# Tuning a minibinder against a Catalinimonas DUF2459 protein

The target is a DUF2459 domain-containing protein from Catalinimonas, and the sequence used may cover just one domain. The site combines short helical stretches with loops that expose aromatic, polar and basic side chains.

Target sequence: MSANAQDQQIYVVSQGWHSGLVVPSSCIADSLWPEKHDYSEYEHIQIGWGDKDFYQNPGFSIWYGAKAVLWPTKSALQVLGLHQLSNLQYYANETVLLQASQAQYTSLCKFLLTQFQQNDSARFIPLKEGLYQNSHFFLGEQSYYFPKNSNVWTASALKHAGFDLTPIWYQSQRSLLKRMKKEGKLVYSKKE

Starting binder: MSAKEYKETLKKFLKDILERLDEEIEPEDKQILISALEILKDHIGDDDPDIAKLIDEAIDGLRS

Predicted starting complex, target first:
């Protein structure tokens, strides 16, 4: 039998025009969270990525206002704490369950860590409160620039988790979730 | 990221698009890429003829 005796469950989710990943909070070392925004307290966290100013200000919700975000800008990550996975039914349009080996999961967690900027005390740098209850924005390490939008970023993270996809093709959350249903199982979608 | 670094990164992405046009790409993703490439060309294409050419090739390939 293969050496893959234990698989880790992860989820890709859609919310409006955005996508995100849901992982156990242990994916990120507890010490990296600032005291006021300690996401190690949650069983799971959802992480999304986007332009620092656009993502934090929902009045600018055109995903590809290409006029708005073509040039490199700073990025931010929105972290949402989940006390239980069933809460996804209130935040996500679709939720797809994926299986990753422990090695693939470790690779994903390492990638996610690199996406947050750290301060001199080796902690993530909080920005403003997130768009949802129990959520907060953190300063991103990477620049936000074409062709890498929020959905392409989610696809890139999934590639680090071992999924075989070409991230730049997944400009929309619809195409990304459609692709990931081939790899996993739709466990939930919001009623119309 | 400097302007020079961005231009090099963009050239790599454009060439990657051109090499992968035979992959399955949803029509909505193609249109999103084309729209962004047209705006990008308008903003930086006059400054760098090599990028402008790569952008045109990518748009033509995505429209095919």
């Amino acid at each position: 039998m293969s050496a893959n005796a234990q698989d880790q469950q992860i989820y890709v989710v859609s919310q409006g025009w955005h996508s995100g990943l849901v992982v156990p909070s242990s994916c990120i070392a507890d010490s990296l969270w600032p005291e006021k925004h300690d996401y190690s307290e949650y069983e799971h966290i959802q992480i999304g990525w986007g332009d620092k100013d656009f993502y934090q200000n929902p009045g600018f919700s055109i995903w590809y206002g290409a006029k708005a975000v073509l040039w490199p800008t700073k990025s931010a990550l929105q972290v949402l704490g989940l006390h239980q996975l069933s809460n996804l039914q209130y935040y996500a349009n679709e939720t797809v369950l994926l299986q990753a080996s422990q090695a693939q999961y470790t690779s994903l967690c390492k990638f996610l860590l690199t996406q947050f900027q750290q301060n001199d005390s080796a902690r993530f740098i909080p920005l403003k409160e997130g768009l949802y209850q129990n959520s907060h924005f953190f300063l991103g390490e990477q620049s936000y620039y074409f062709p890498k939008n929020s959905n392409v970023w989610t696809a890139s993270a999934l590639k680090h988790a071992g999924f075989d996809l070409t991230p730049i093709w997944y400009q929309s959350q619809r195409s990304l979730l459609k692709r990931m249903k081939k790899e996993g199982k739709l466990v939930y979608s919001k009623k119309e | 990221m400097s302007a020079k670094e961005y231009k090099e990164t963009l050239k790599k992405f454009l060439k990657d698009i051109l090499e992968r046009l035979d992959e399955e790409i949803e029509p909505e993703d193609k249109q999103i890429l084309i729209s962004a490439l047209e705006i990008l060309k308008d903003h930086i294409g006059d400054d760098d003829p090599d990028i402008a050419k790569l952008i045109d090739e990518a748009i033509d390939g995505l429209r095919s």

The binder has 64 residues, and every residue named here with a higher number belongs to the target. Its first helix lies along the target's Pro72, Tyr145 and Ile168. A connecting loop passes Trp169, and the second helix runs from Ser172 across Phe146 to Leu70.

All structures and binding effects are computed rather than measured, and may be mistaken. Each mutant is compared with the parent, meaning the best design so far.

## The first helix and the Tyr145 patch

It seems from the prediction that Y6N+I17L+I44S binds far less strongly than the parent. The binder's Tyr6 rests against Pro72 and Tyr145, whereas the smaller, polar Asn6 reaches only Pro72. Met1 also loses Tyr145, and Leu10 loses Phe146. Leu17 still meets Trp169, and position 44 has no lasting contact either way, so weaker packing around the missing ring is a plausible cause.

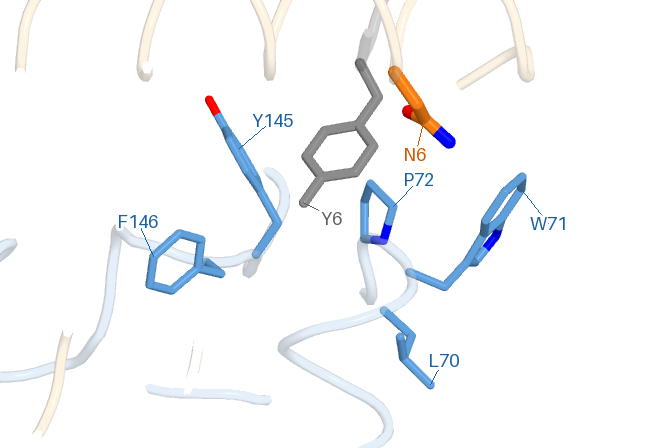
Y6N near Pro72, Tyr145 and Phe146, with the old side chain gray, the new one orange and target residues blue. Dashes in these pictures mark polar contacts in a single prediction; the description keeps to bonds found in a majority of the models.

With T9A+D46K, predicted binding gets better. The binder's Thr9 leans on Tyr145, which Ala9 only grazes, and position 46 stays clear of the target. These contacts do not explain the gain. Alanine generally suits a helix better than threonine, which might contribute. Both mutations enter the parent.

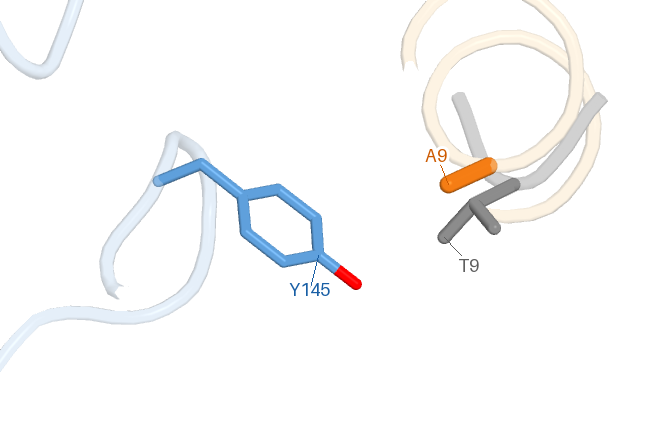
T9A beside the target's Tyr145.

## The basic edge and the hydrophobic middle

A9S+L21K+E26R+E28Q gives a much looser predicted hold, with no reliable bound arrangement. In the parent, Glu26 forms a salt bridge with the target's Lys178, while Glu28 pairs with Arg174 and hydrogen-bonds to Ser172. Ala9 and Leu21 offer little contact. Removing both acids and adding positive charge beside a basic surface probably does the damage.

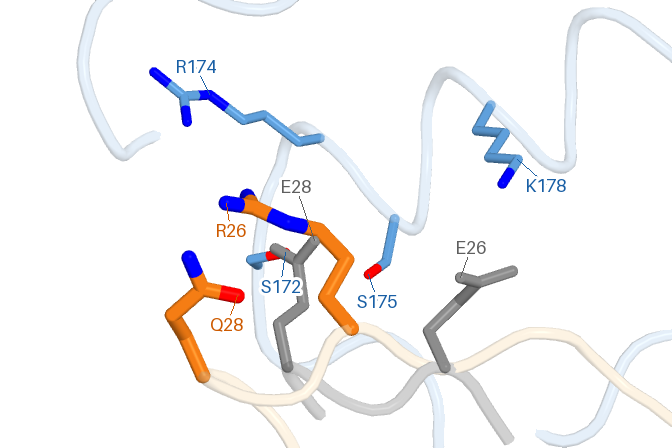
E26R and E28Q with Ser172, Arg174, Ser175 and Lys178.

In silico, F13S+E28D+L40M should leave affinity about the same. The binder's Ser13 keeps Pro147 but loses the Ile168 contact of Phe13. The shorter Asp28 gives up Ser172 yet preserves the Arg174 salt bridge. Met40 covers Val69 and Phe146 as leucine does, and Ile17 gains Phe146, perhaps offsetting the losses.

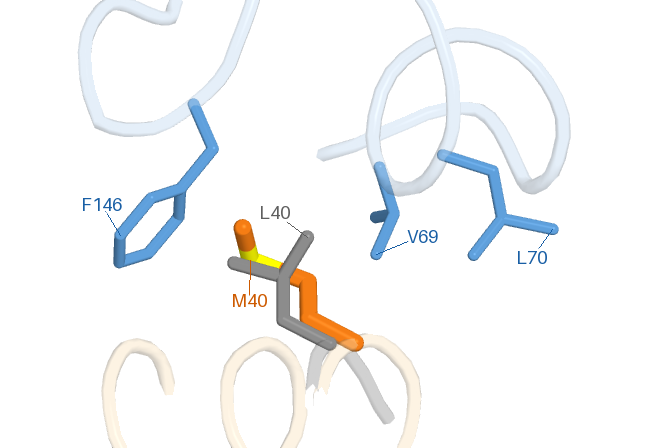
L40M against Val69, Leu70 and Phe146.

For E24P+I25V+I39M+I44V, modelled affinity stays level. The binder's Val25 retains Trp169, and Met39 retains Val69 and Leu70, while positions 24 and 44 are marginal before and after. Leu62 gains Trp169 as Leu40 loses Val69. Similar hydrophobic side chains appear interchangeable here.

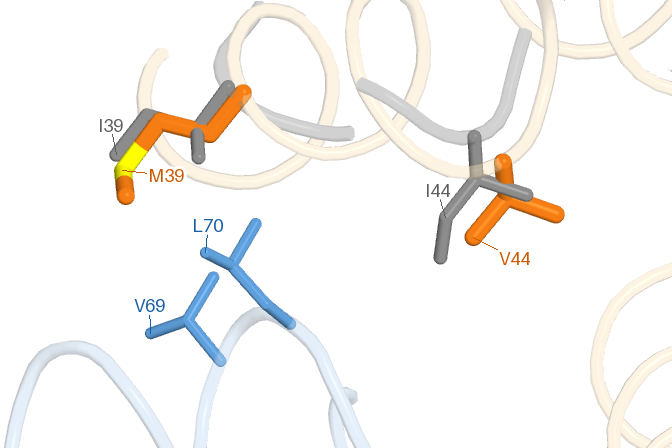
I39M and I44V near Val69 and Leu70.

The E23G+E26Q+E28D+I39L mutant is predicted to bind much less strongly. Gly23 has no side chain to replace the hydrogen bonds from Glu23 to the target's Thr166 and Trp169. Gln26 touches Ser175 but forfeits the Lys178 salt bridge. Asp28 again keeps Arg174, and Leu39 packs like isoleucine, so suspicion falls on positions 23 and 26.

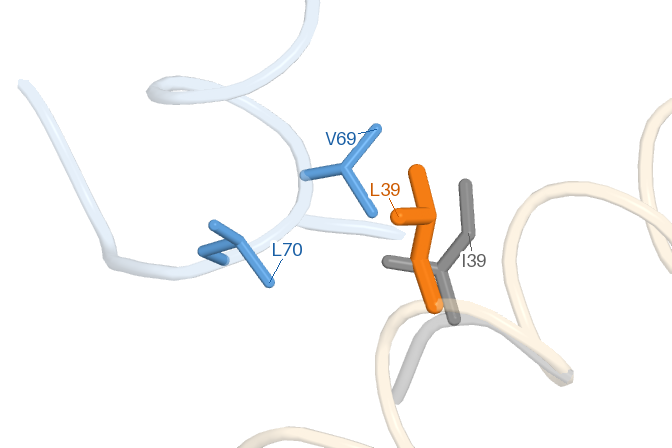
I39L beside Val69 and Leu70.

When it comes to D16L+L33K+A36N+L40K, computed binding gets worse. The binder's Leu16 adds packing on Ile168, and Asn36 reaches Val69. Lys33 loses leucine's contact with Phe146 and hydrogen-bonds to the backbone of Ile168 and Trp169, while Lys40 bonds to that of Val69 and Leu70. Meanwhile, Tyr6 loses its own bond to Val69. The new bonds probably cannot repay the cost of taking charged groups out of water onto a greasy surface.

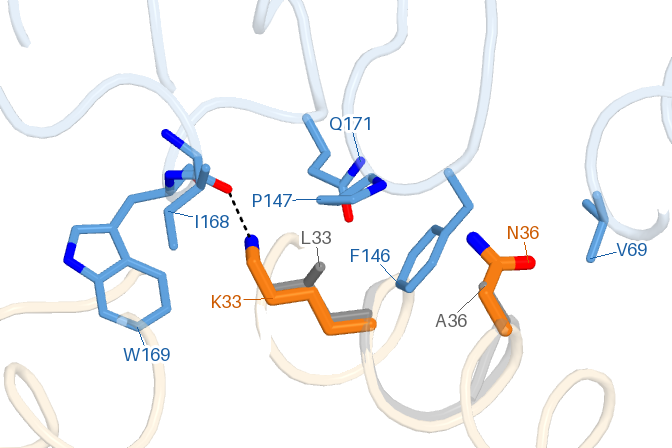
L33K and A36N around Val69, Phe146, Ile168, Trp169 and Gln171.

## Around Trp169

M1E+E23D loosens the predicted grip. The binder's Met1 lies on Pro72 and Tyr145, but Glu1 holds neither. Asp23, one carbon shorter than glutamate, still bonds to Trp169 but no longer to Thr166. Either loss could account for the decline.

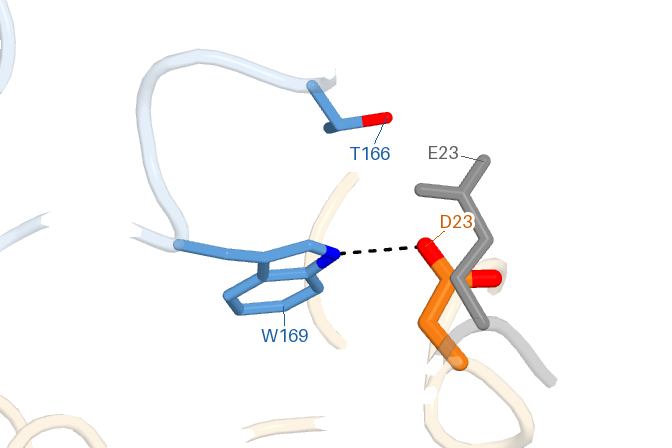
E23D with Thr166 and Trp169.

By computation, E23N+E28L+D29S should lower affinity sharply, and no convincing complex emerges. The parent's Asp29 hydrogen-bonds to Ser175 and to the backbone of Gln171 and Ser172. A carboxylate suits such a cluster of donors, which serine probably cannot span. The acids facing Thr166 and Arg174 disappear too, so blame cannot be assigned to one position.

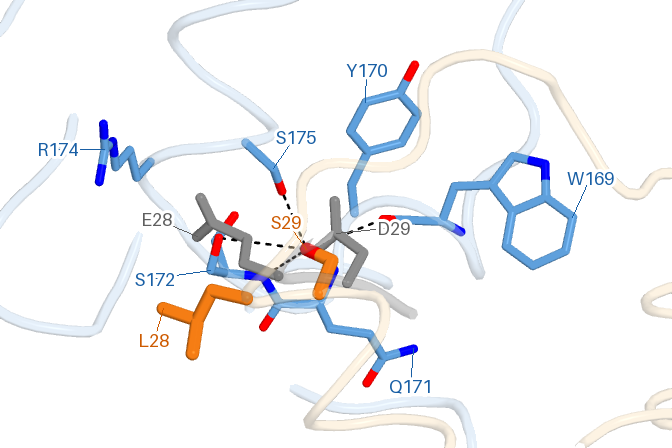
D29S and E28L beside Trp169, Gln171, Ser172, Arg174 and Ser175.

For I25V+I39M+L40V, expected affinity holds steady. The binder's Val25 keeps Trp169, which Leu62 again joins. Met39 touches Val69 but not Leu70, and Val40 preserves leucine's contacts with Val69 and Phe146. Modest size changes seem acceptable while these positions stay nonpolar.

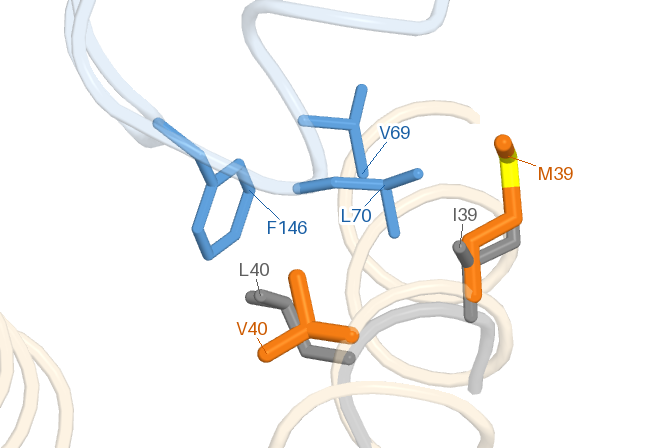
L40V and I39M near Val69, Leu70 and Phe146.

A9Y+D16W+E28N+L33T appears, in the model, to bind far more weakly, with no trustworthy placement. Large rings replace binder residues that merely brush Tyr145 and Ile168, and Asn28 lacks the charge to pair with Arg174. Thr33 shortens a leucine that spans Phe146, Trp169 and Gln171. Crowding, lost charge and lost packing could all contribute.

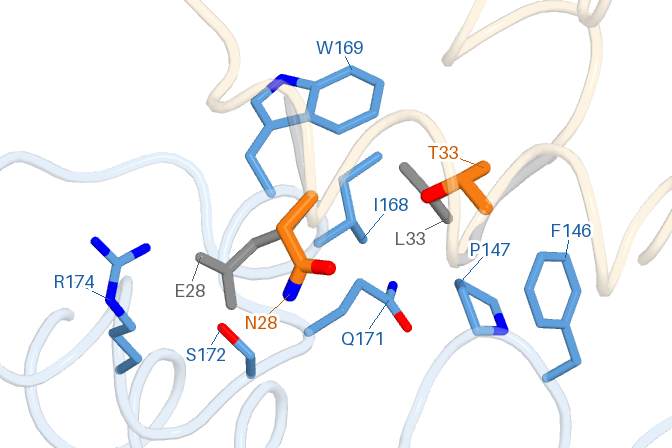
L33T and E28N with Phe146, Trp169, Gln171, Ser172 and Arg174.

With I25E+L62K, predicted binding gets much worse, again without a dependable complex. The parent's Ile25 sits against Trp169, and Leu62 in the third helix lies just within reach. Charges here probably spoil the nonpolar seat for the target's ring, or the binder's own fold.

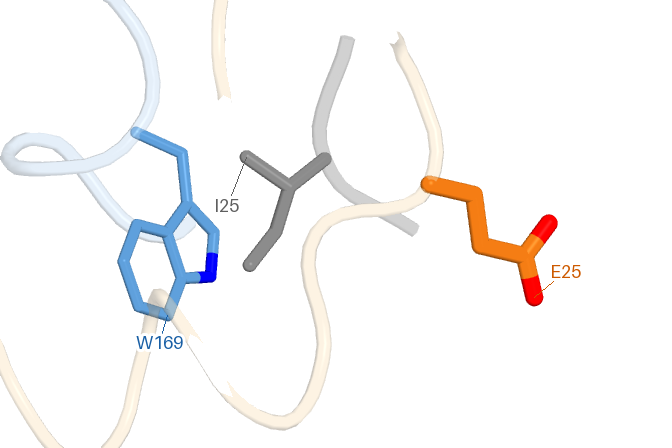
I25E next to Trp169, with the mutant overlaid on the earlier design's pose.

F13E+R20P+L21E+H43R leaves the computed hold far looser. The binder's Glu13 loses Ile168, and Pro20 loses arginine's packing on Trp169. Glu21 makes new hydrogen bonds to Thr166 and Tyr170, but Glu23 loses its bonds to Thr166 and Trp169. At the other end, Arg43 adds Trp71. Disturbance of the connecting loop may outweigh these new contacts.

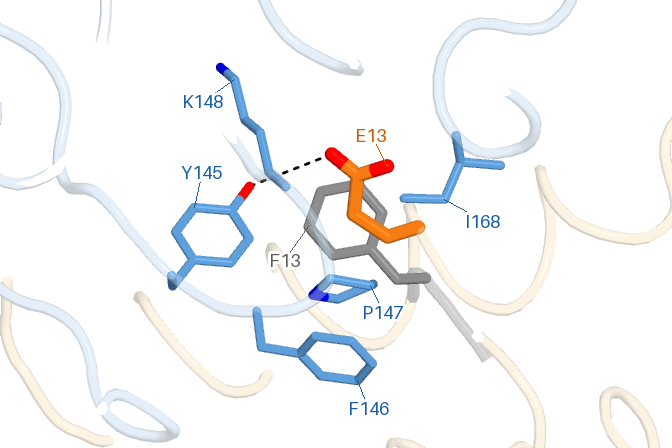
F13E among Tyr145, Phe146, Pro147, Lys148 and Ile168.

## The Pro72 and Pro147 surfaces

In silico, M1F+Y6W+L40M should reduce affinity. The binder's Phe1 keeps Pro72 but loses Tyr145. Trp6 retains both, adds Trp71, and shifts its backbone hydrogen-bond partner from Val69 to Leu70. Met40 packs as leucine does. As with M1E, the decline accompanies a lost contact between position 1 and Tyr145, although that mutation is not isolated.

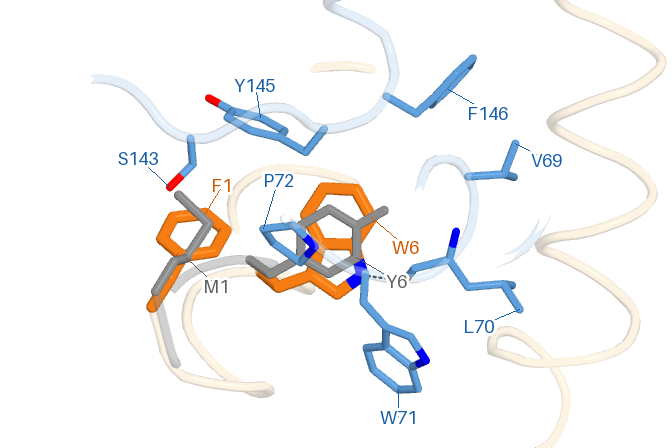
Y6W and M1F around Val69, Leu70, Trp71, Pro72 and Tyr145.

For F13Y+D16H+I39M, predicted affinity rises. The binder's Tyr13 keeps Pro147 and Ile168 while extending to Tyr145 and Lys148. His16 settles on Ile168, which aspartate only skims, and Met39 adds Ala66. Broader coverage may help, though I39M also appears in level mutants, and no single mutation can claim the gain. All three are carried forward.

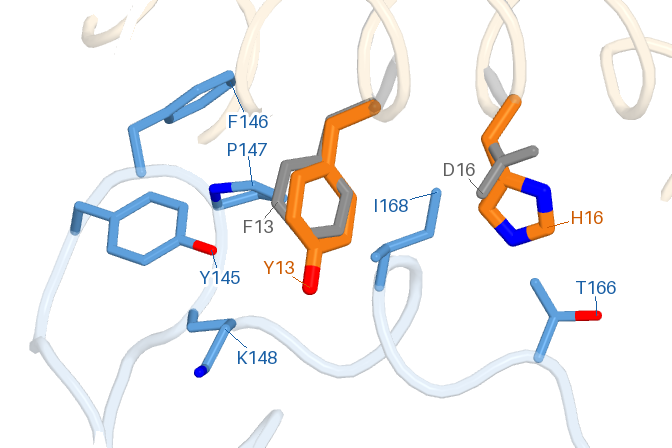
F13Y and D16H near Tyr145, Pro147, Lys148 and Ile168.

Y13H+H43R seems to bind about as strongly as the new parent in the prediction. The binder's His13 keeps only Pro147, and Arg43 keeps Leu70 while losing Trp71. That these losses cost so little suggests the wider reach of Tyr13 is not essential.

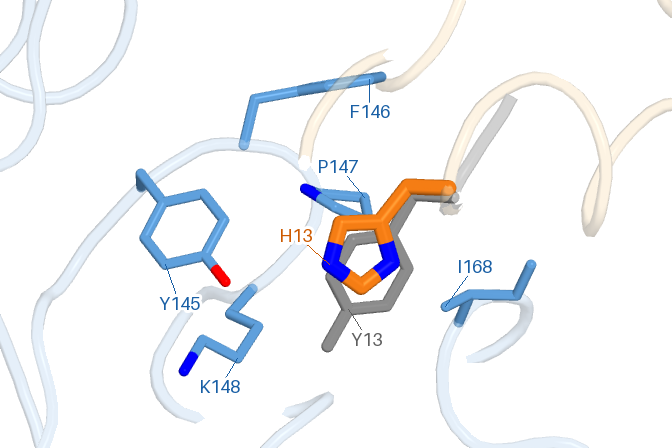
Y13H beside Tyr145, Pro147, Lys148 and Ile168.

As for I25V+A36G+L37F+L40V, modelled binding improves. The binder's Phe37 reaches Pro147 as well as Phe146, while Gly36 and Val40 withdraw from Val69. Val25 keeps Trp169, now joined by Leu62. Leu33 gains Ile168, His16 moves from Ile168 to Thr166, and Leu10 loses Phe146. Smaller neighbors may let the new ring settle against the target, but the mutations can only be credited together. All four join the parent.

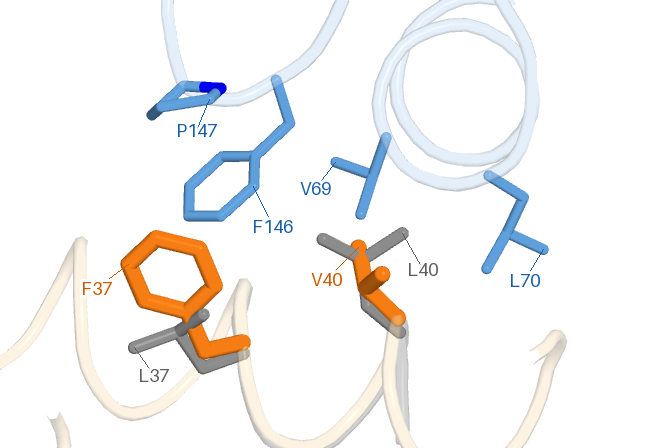
L40V and L37F with Val69, Leu70, Phe146 and Pro147.

Y6W+Y13Q+H43A makes the predicted hold neither tighter nor looser. The binder's Trp6 adds Leu70 to tyrosine's contacts with Trp71, Pro72 and Tyr145. Gln13 keeps Pro147 and Ile168 but loses Tyr145 and Lys148, and Ala43 gives up histidine's hydrogen bond to the Leu70 backbone. The larger ring may balance these losses, or they may simply matter little.

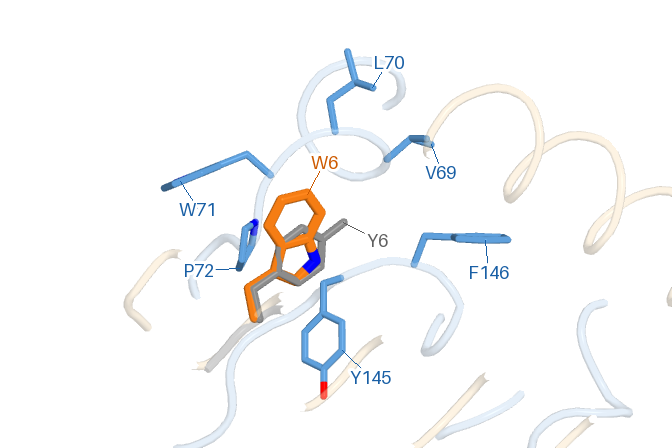
Y6W among Leu70, Trp71, Pro72 and Tyr145.

## What this target wants

The best design carries T9A+F13Y+D16H+I25V+A36G+L37F+I39M+L40V+D46K. It is predicted to bind far better than the start, with a confidently modelled interface.

Final binder: MSAKEYKEALKKYLKHILERLDEEVEPEDKQILISGFEMVKDHIGKDDPDIAKLIDEAIDGLRS

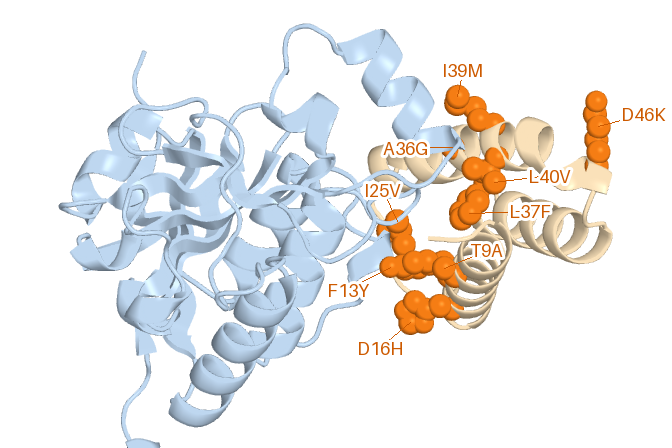
The final complex, with the target pale blue, the binder pale orange and side chains that differ from the start as orange spheres.

The predictions favor acids along the target's polar edge: binder Glu23 at Thr166 and Trp169, Glu26 at Lys178, an acid at 28 facing Arg174, and Asp29 at Gln171, Ser172 and Ser175. They also favor nonpolar residues at 17, 25, 33 and 62 around Trp169.

Across the middle, the preferred combination is Phe37 on Phe146 and Pro147, a small residue at 36, and hydrophobic side chains at 39 and 40. Met1 and an aromatic at 6 suit Pro72 and Tyr145. Positions 13 and 43 are more forgiving.

The changes to avoid, by these predictions, are stripping the acids, putting charges into the nonpolar contacts, and introducing proline at 20. Each preference comes from mutations made in groups, so it is less certain for any one residue.